# An antibody Fv against a Gfo/Idh/MocA-like oxidoreductase domain

The starting design is an antibody Fv lying across two helices of a Gfo/Idh/MocA-like oxidoreductase N-terminal domain-containing protein from a Chloroflexota bacterium. All structures and binding effects here come from computation, with no experimental measurement.

Target: MLNVVLIGVGAVSKSHISAWLKQENARVIGVADFFADRAEAAAKFLGAEKWSDDYRDLIDSDDVDAVDICVTEAAHVDVATDAENAGKHILVEKPISTTLQMLI

Starting design: VH: QVQLQQSGAEVKKPGSSVKVSCKASGGTFSDRIMSWVRQAPGQGLEWMGGILVIYGIANYAQKFQGRVTITADESTSTAYMELSSLRSEDTAVYYCAQQSDDSPAFAYWGKGTLVTVSS VL: SYVLTQPPSASGTPGQRVAISCSGSNSNEAIRVAHWYQQLPGAAPKLLIYSNNNRPSGVPDRFSGSNSGTSASLAISRLQSEDEADYYCAAFSNSLKGPVFGGGTKVTVL

In silico complex, binder last:
Amino acid sequence: MLNVVLIGVGAVSKSHISAWLKQENARVIGVADFFADRAEAAAKFLGAEKWSDDYRDLIDSDDVDAVDICVTEAAHVDVATDAENAGKHILVEKPISTTLQMLI
Amino acid sequence: QVQLQQSGAEVKKPGSSVKVSCKASGGTFSDRIMSWVRQAPGQGLEWMGGILVIYGIANYAQKFQGRVTITADESTSTAYMELSSLRSEDTAVYYCAQQSDDSPAFAYWGKGTLVTVSS
Amino acid sequence: SYVLTQPPSASGTPGQRVAISCSGSNSNEAIRVAHWYQQLPGAAPKLLIYSNNNRPSGVPDRFSGSNSGTSASLAISRLQSEDEADYYCAAFSNSLKGPVFGGGTKVTVL
């Protein structure tokens, strides 16, 4: 079971949210977005227990295996850098099923 | 606080469709999930699906996949559940429900809409 | 498929404690976060306990919830006649990708 944190729930995330609802081998355990209300709604929809307006509150937990980065390009490098420094796999704008197969 | 007002009871024939509405007031609509739960007479609660309103993404229980459509209209703060190809076993009370700001649980419930399917 | 199992009934006399269990059908899918709903006869369900052990405003403190990691439990202490109702556990199922309700427990006050 792969534990995933979804970062960014803007328009780009729509396809990712739908894809995570189809992945039996993955669980979204956290959602982050600059707008906390959006993070909370997406988290509840995906069954994630945690949400935050700051992704750094979520990605350092030992429970997190991977980070799905769905933020704008301006924020993308910082999030990817922090996820790599936390030792997490990074899922970036690729088909989720393909990325999960590479990690398993 | 949040109030959920549902459309009135309906009597339907087998093979037809029903569309139940749920209007929210007293809170934000767009940053929420509107869910649908049914209860057949003398039976338990059964989750049918829900919609992430801001993006219009619906999620359906597998049992209802292909027969249920859940939609939302942000301009009227109203969600809809349409169930097609009705059978007698679809006779139930249909509830809309919504989470509060501090809980993933269904804090707000409509009063229910009785749908009776009979020939 | 995934189901939440509750006893179909429970009973007690006024003043007693009644406990209702809730367990998942798959040992590989633990109930991490459980919610409880009360349904009085003829009424819509009402949220009673959320996130294992939290009471919404207006719910008496004689209702409590717990989660041992293998099952969730609702306890009603100082049982009163108005507690006669159906009680449902609920959780999010990752295998079904959505909320699931237990089959319900009818509590009778003798």

Numbering is sequential along each chain. Binder residues are labelled VH or VL, and unlabelled residues belong to the target.

CDR-H2 covers a largely nonpolar patch including Val9, Ile17, Ala41 and Phe45. CDR-H1 lies along the helix bearing Asp37 and Lys44, and the CDR-H3 backbone hydrogen-bonds to Lys44. VL meets Leu46, Gly47 and Glu49, and the stretch from Leu21 to Arg27. Each variant is built on and compared with the baseline, the best design so far.

## CDR-H2, CDR-H1 and their surroundings

VH Tyr55Lys is predicted to be severely damaging. The tyrosine packs against Val9, Gly10 and Lys14 and hydrogen-bonds to the Val9 backbone, whereas the variant cannot be placed reliably. Losing the ring and bringing a positive charge near Lys14 are both plausible causes.

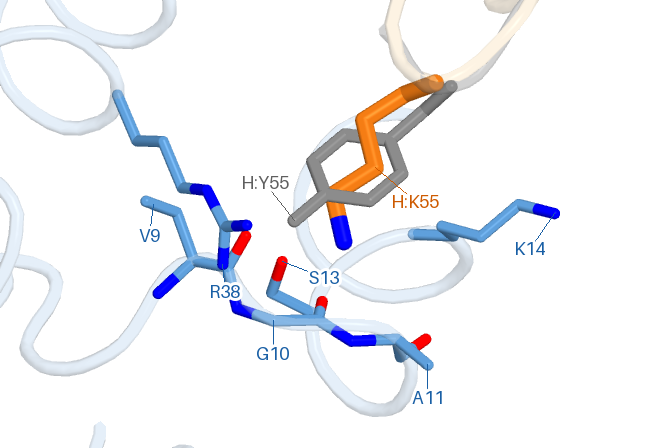
VH Tyr55Lys, overlaid on the baseline pose near Val9, Gly10 and Lys14, with the old side chain gray, the new one orange and target residues blue. Here and below, any dashes link polar atoms that lie close in one sampled model; the discussion ignores those that don't recur across predictions.

With VH Leu52Gln, Tyr55Phe and Pro104Met, predicted binding is greatly reduced, and again no dependable pose emerges. Glutamine puts a polar amide where leucine rests on Ala41 and Phe45, phenylalanine lacks the hydroxyl, and methionine replaces a proline that grazes Lys44. Their effects cannot be separated.

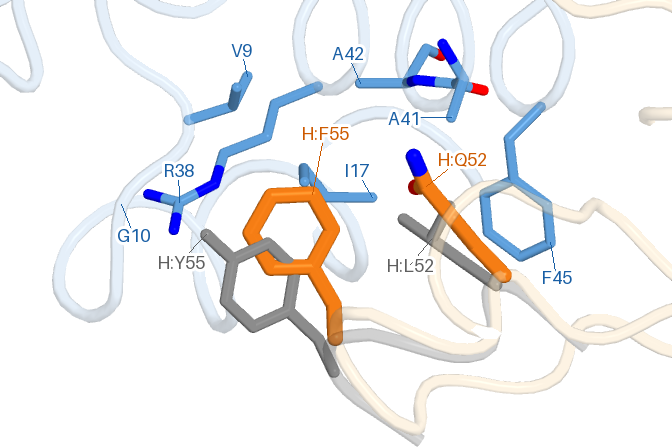
VH Tyr55Phe and Leu52Gln, overlaid on the baseline pose near Val9, Ala41 and Phe45.

VH Asp31Val is predicted to be advantageous. The aspartate sits against Asp37, pairing two negative charges. Valine keeps the packing without the charge, so relief of repulsion is the likely benefit. This variant becomes the baseline.

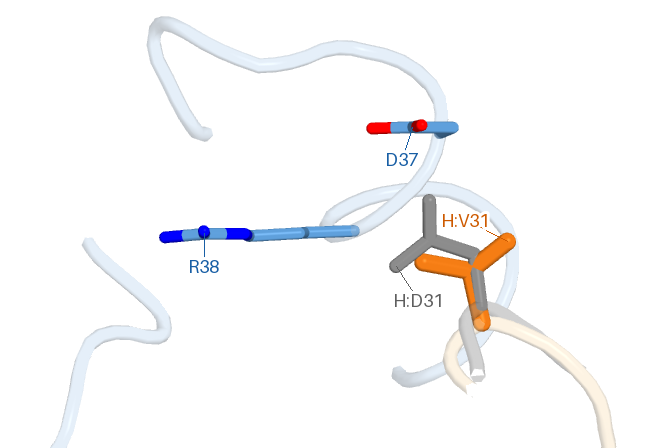
VH Asp31Val beside Asp37 and Arg38.

VH Ile33Val, Tyr55Phe and Asp101Pro together make a better predicted binder. VH Val33 trades contact with Lys44 for Ala41 while staying on Phe45. VH Phe55 gives up the Val9 hydrogen bond but reaches Ile17, and VH Pro101 loses a backbone hydrogen bond to Lys44. VH Leu52 gains Ile17 and Ala42, while VH Ile57 leaves Ile17. Better nonpolar fit may outweigh the lost bonds, though no single mutation can take credit. All three are carried forward.

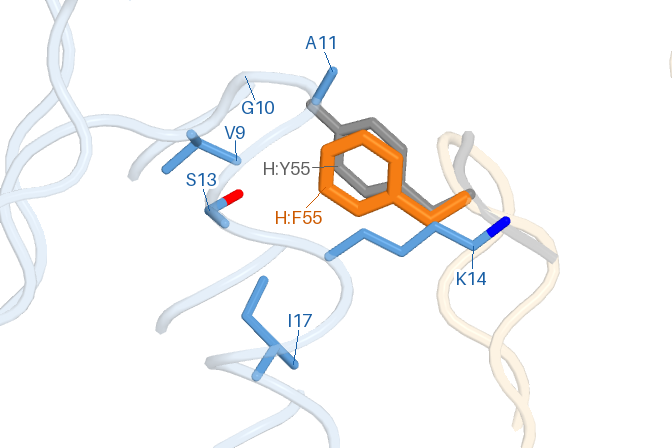
VH Tyr55Phe among Val9, Gly10, Lys14 and Ile17.

The variant with VH Arg32Leu, VH Pro101Val and VL Asn94Leu scores below the baseline. Both VH positions touch the target only lightly. The clearest change is at VL 94, where leucine still meets Arg27 but cannot reproduce the asparagine's hydrogen bond to the Ala26 backbone, which may contribute to the drop.

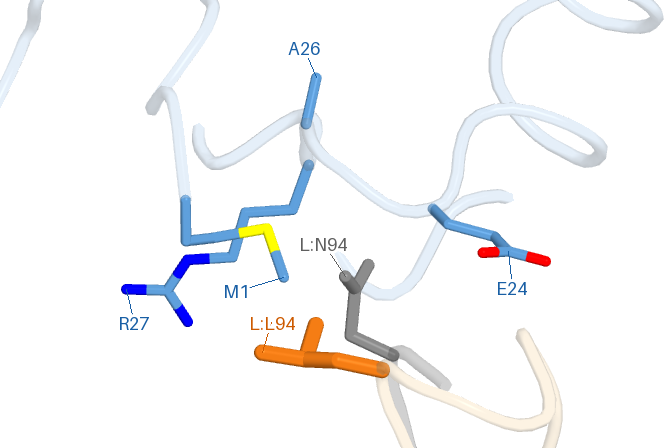
VL Asn94Leu near Glu24, Ala26 and Arg27.

VH Val31Trp, Leu52Phe and Phe55Tyr leave predicted binding essentially unchanged. The tryptophan exchanges Asp37 for Val9, Arg38 and Ala41, and VH Tyr55 hydrogen-bonds to Gly10, Ser13 and Lys14. However, VH Phe52 loses Ile17 and VH Ile54 loses Arg38. Gains and losses may cancel, and the baseline stays.

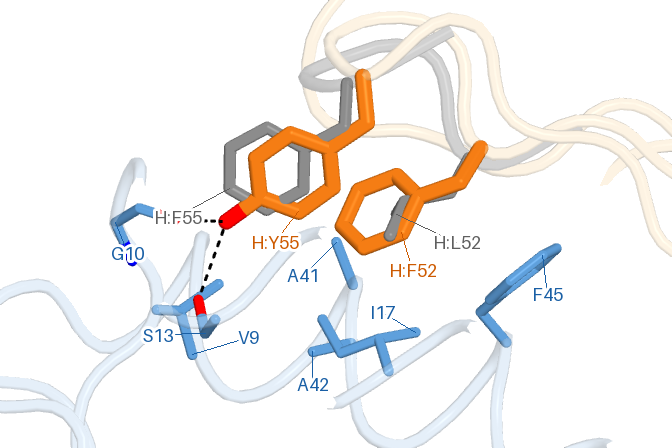
VH Phe55Tyr and Leu52Phe near Gly10, Ser13, Ile17 and Phe45.

## CDR-H3 and the region around Lys44

Combining VH Ser100Gly, VH Pro104Leu and VL Phe92Trp improves predicted binding. Where proline only brushes Lys44, leucine packs across Lys44, Gly47, Ala48 and Glu49. The glycine retains the backbone hydrogen bond to Lys44, and the tryptophan stays on Leu46 and Gly47. VH Gln99 gains a hydrogen bond to the Lys44 backbone, although VL Arg32 loses its salt bridge to Glu49. Fuller coverage of the helix end may explain the joint gain. All three mutations enter the baseline.

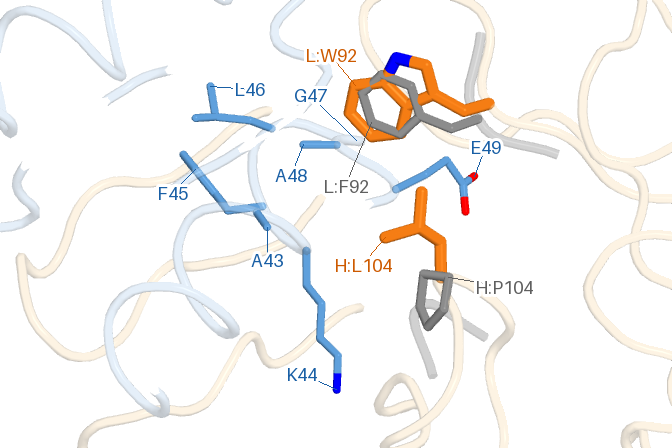
VL Phe92Trp and VH Pro104Leu along the stretch from Lys44 to Glu49.

VH Ile57Ala, Pro101Gly and Leu104Arg yield a much poorer predicted binder. Alanine keeps Phe45 but no longer reaches Lys14 or Ile17. Arginine hydrogen-bonds to the Gly47 backbone, yet loses Glu49 and places a positive charge beside Lys44. Glycine makes the same faint contacts as proline but may loosen the loop. Any of these could contribute.

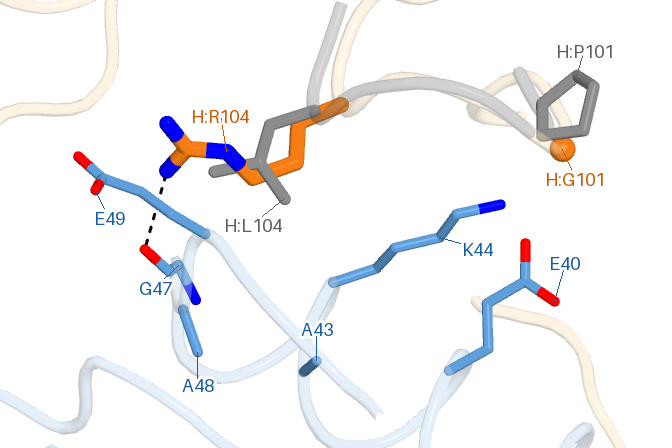
VH Leu104Arg and Pro101Gly near Glu40, Lys44 and Gly47.

VH Arg32Lys, VL Val33Leu and VL Asn94Gln are predicted to be tolerated, without displacing the baseline. The first two preserve their respective contacts with Ala41 and Glu49. The glutamine loses hydrogen bonds to the Glu24 and Ala26 backbone, while VL Arg32 regains its Glu49 salt bridge, perhaps compensating. The VL Asn94 bonds thus appear dispensable in this setting.

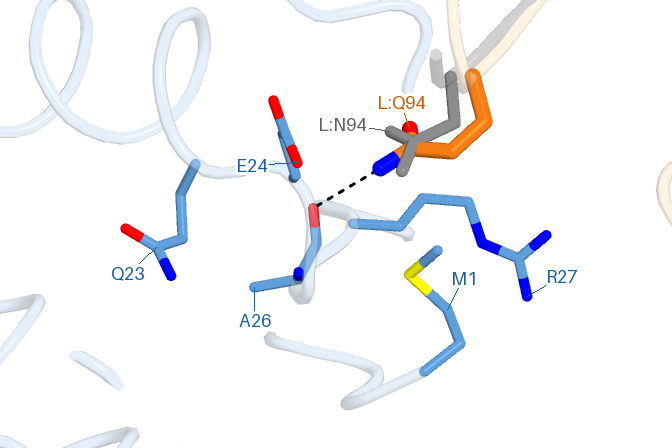
VL Asn94Gln beside Glu24, Ala26 and Arg27.

VH Gly100Leu scores about level with the baseline and is not kept. Its hydrogen bond to Lys44 uses the binder's main chain and survives the larger side chain. The VH Gln99 hydrogen bond and the contact of VH Leu104 with Ala48 disappear at no evident cost.

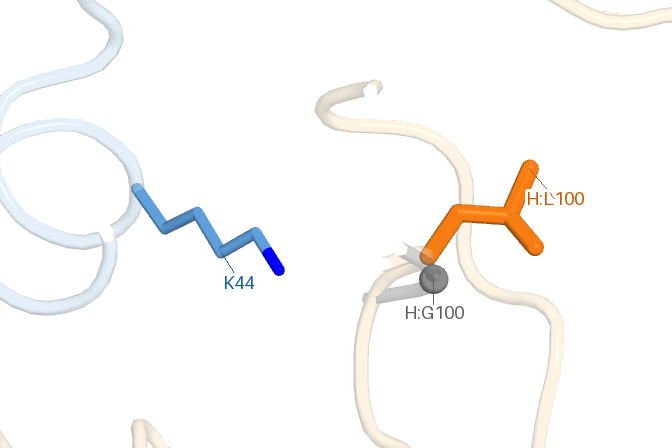
VH Gly100Leu next to Lys44.

For VH Ile57Met, VH Gly100Ser and VL Arg32His, predicted binding is again about the same. Methionine preserves the isoleucine's packing and adds Ser18, while serine keeps the backbone bond to Lys44. Histidine still touches Arg27 without the clash of positive charges, but the combination brings no net benefit and is set aside.

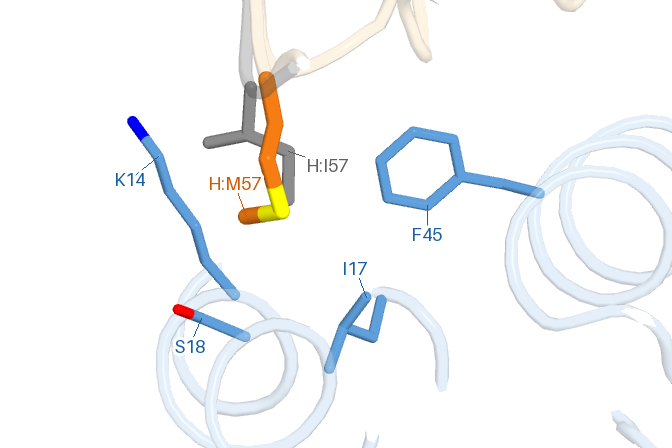
VH Ile57Met among Lys14, Ile17, Ser18 and Phe45.

VH Val31Asn, Gln99Asp and Leu104Pro are predicted to be tolerated together, leaving the baseline in place. Asparagine, uncharged like valine, stays against Asp37. Proline retreats to Lys44 alone, while aspartate replaces the glutamine's hydrogen bond with a salt bridge to that lysine. The charge pairing may offset the lost packing.

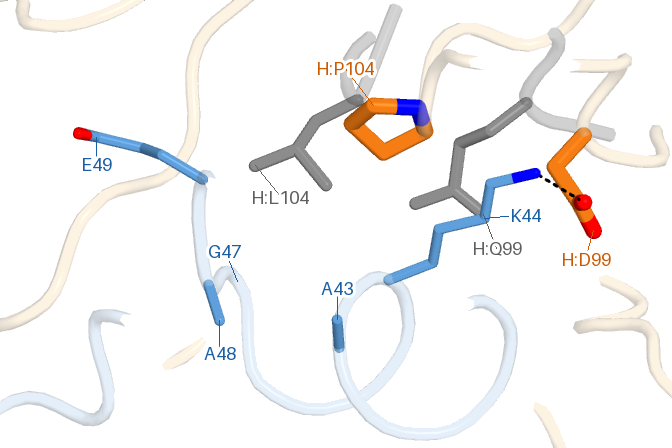
VH Leu104Pro and Gln99Asp near Lys44, Gly47 and Glu49.

## The rim of Phe45 and the VL contacts

With VH Ala58Phe, VL Arg32Glu and VL Trp92Val, the Fv is far less likely to bind, by the model, and has no trustworthy pose. Glutamate might complement Arg27, but it could also repel Glu49. Valine removes the ring covering Leu46 and Gly47, and phenylalanine adds bulk where alanine just reaches Phe45. The cause remains unresolved.

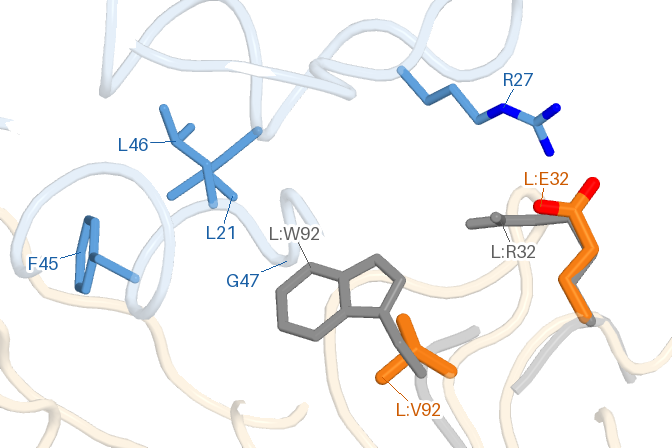
VL Trp92Val and Arg32Glu, overlaid on the baseline pose near Arg27, Leu46 and Gly47.

VH Ile51Val, Ser103Gln and Leu104Met bring no appreciable change in predicted binding and are not adopted. The first two positions remain peripheral. Methionine keeps Lys44 and Gly47 and swaps Ala48 and Glu49 for Trp51, suggesting that another flexible nonpolar side chain can serve here.

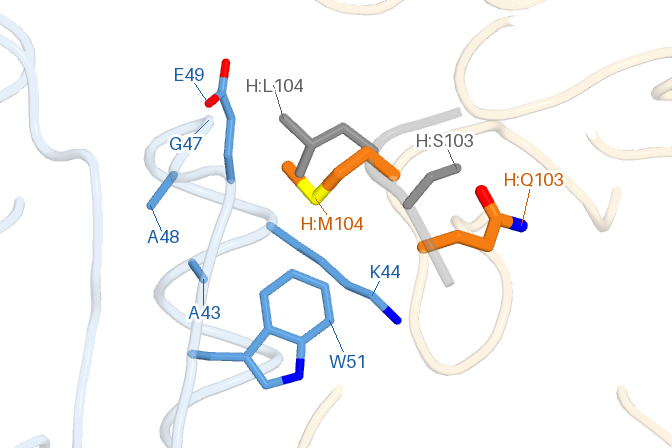
VH Leu104Met and Ser103Gln near Lys44, Gly47 and Trp51.

VH Gly50Leu, VH Leu52Tyr and VL Lys97Gln score far below the baseline. VH Leu50 makes no lasting contact, and VH Tyr52 keeps Phe45 but loses Ala41 and Ala42. Neighbouring CDR-H2 contacts with Gly10, Lys14 and Arg38 also vanish, suggesting that added bulk displaces the loop. The glutamine loses the lysine's hydrogen bonds to the backbone of Trp20, Gln23 and Ala26, so either chain could be responsible.

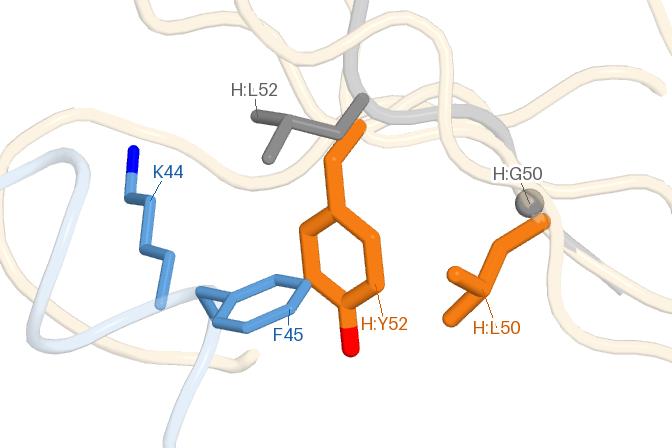
VH Leu52Tyr and Gly50Leu near Lys44 and Phe45, with the baseline binder overlaid on the variant's pose.

Predicted binding falls sharply with VH Val33Ile, VH Ala58Gly and VL Lys97Thr. Isoleucine loses Lys44, and glycine still only skims Phe45. Threonine forfeits the lysine's backbone hydrogen bonds and most of its contact with Leu21, while VL Asn94 lets go of Ala26. Both VL Lys97 replacements therefore accompany large predicted losses, which suggests an anchoring role, although neither is tested alone.

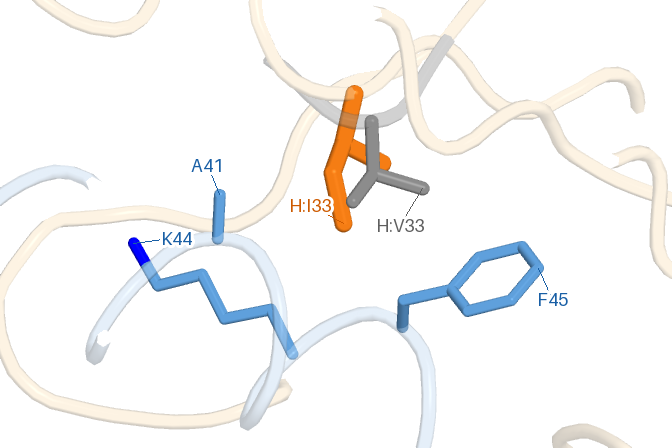
VH Val33Ile beside Ala41, Lys44 and Phe45.

## What the target wants

The best design carries VH Asp31Val, Ile33Val, Tyr55Phe, Ser100Gly, Asp101Pro and Pro104Leu, plus VL Phe92Trp. It is a far better predicted binder than the start, with a confidently modelled interface.

Final design: VH: QVQLQQSGAEVKKPGSSVKVSCKASGGTFSVRVMSWVRQAPGQGLEWMGGILVIFGIANYAQKFQGRVTITADESTSTAYMELSSLRSEDTAVYYCAQQGPDSLAFAYWGKGTLVTVSS VL: SYVLTQPPSASGTPGQRVAISCSGSNSNEAIRVAHWYQQLPGAAPKLLIYSNNNRPSGVPDRFSGSNSGTSASLAISRLQSEDEADYYCAAWSNSLKGPVFGGGTKVTVL

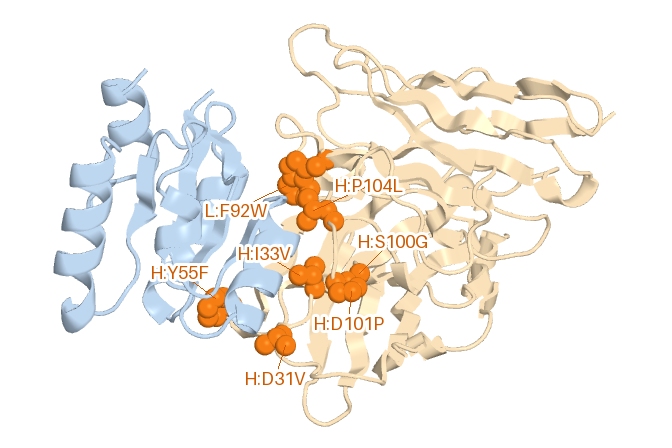
The whole final complex, with the target pale blue, the binder pale orange and side chains that differ from the start as orange spheres.

The predictions favor nonpolar coverage of the patch around Ile17, Ala41 and Phe45: valine at VH 33, leucine or phenylalanine at VH 52, and isoleucine or methionine at VH 57. VH 55 suits an aromatic ring over Val9, Gly10 and Lys14, with the hydroxyl optional, and VH 31 suits an uncharged residue beside Asp37.

Around Lys44, they favor a main-chain hydrogen bond from VH 100, where several side chains fit, and leucine or methionine at VH 104. Proline there is tolerated in a variant that also has a salt bridge from VH 99. In VL, they favor an aromatic residue at 92 over Leu46 and Gly47, and a lysine at 97 reaching the target backbone.

The clearest things to avoid, each tested alone, are lysine at VH 55 and aspartate at VH 31. Combined mutations also caution, less conclusively, against polar groups at VH 52, bulk at VH 50 or 58, arginine at VH 104, shrinking VH 57 or VL 92, and replacing VL Lys97.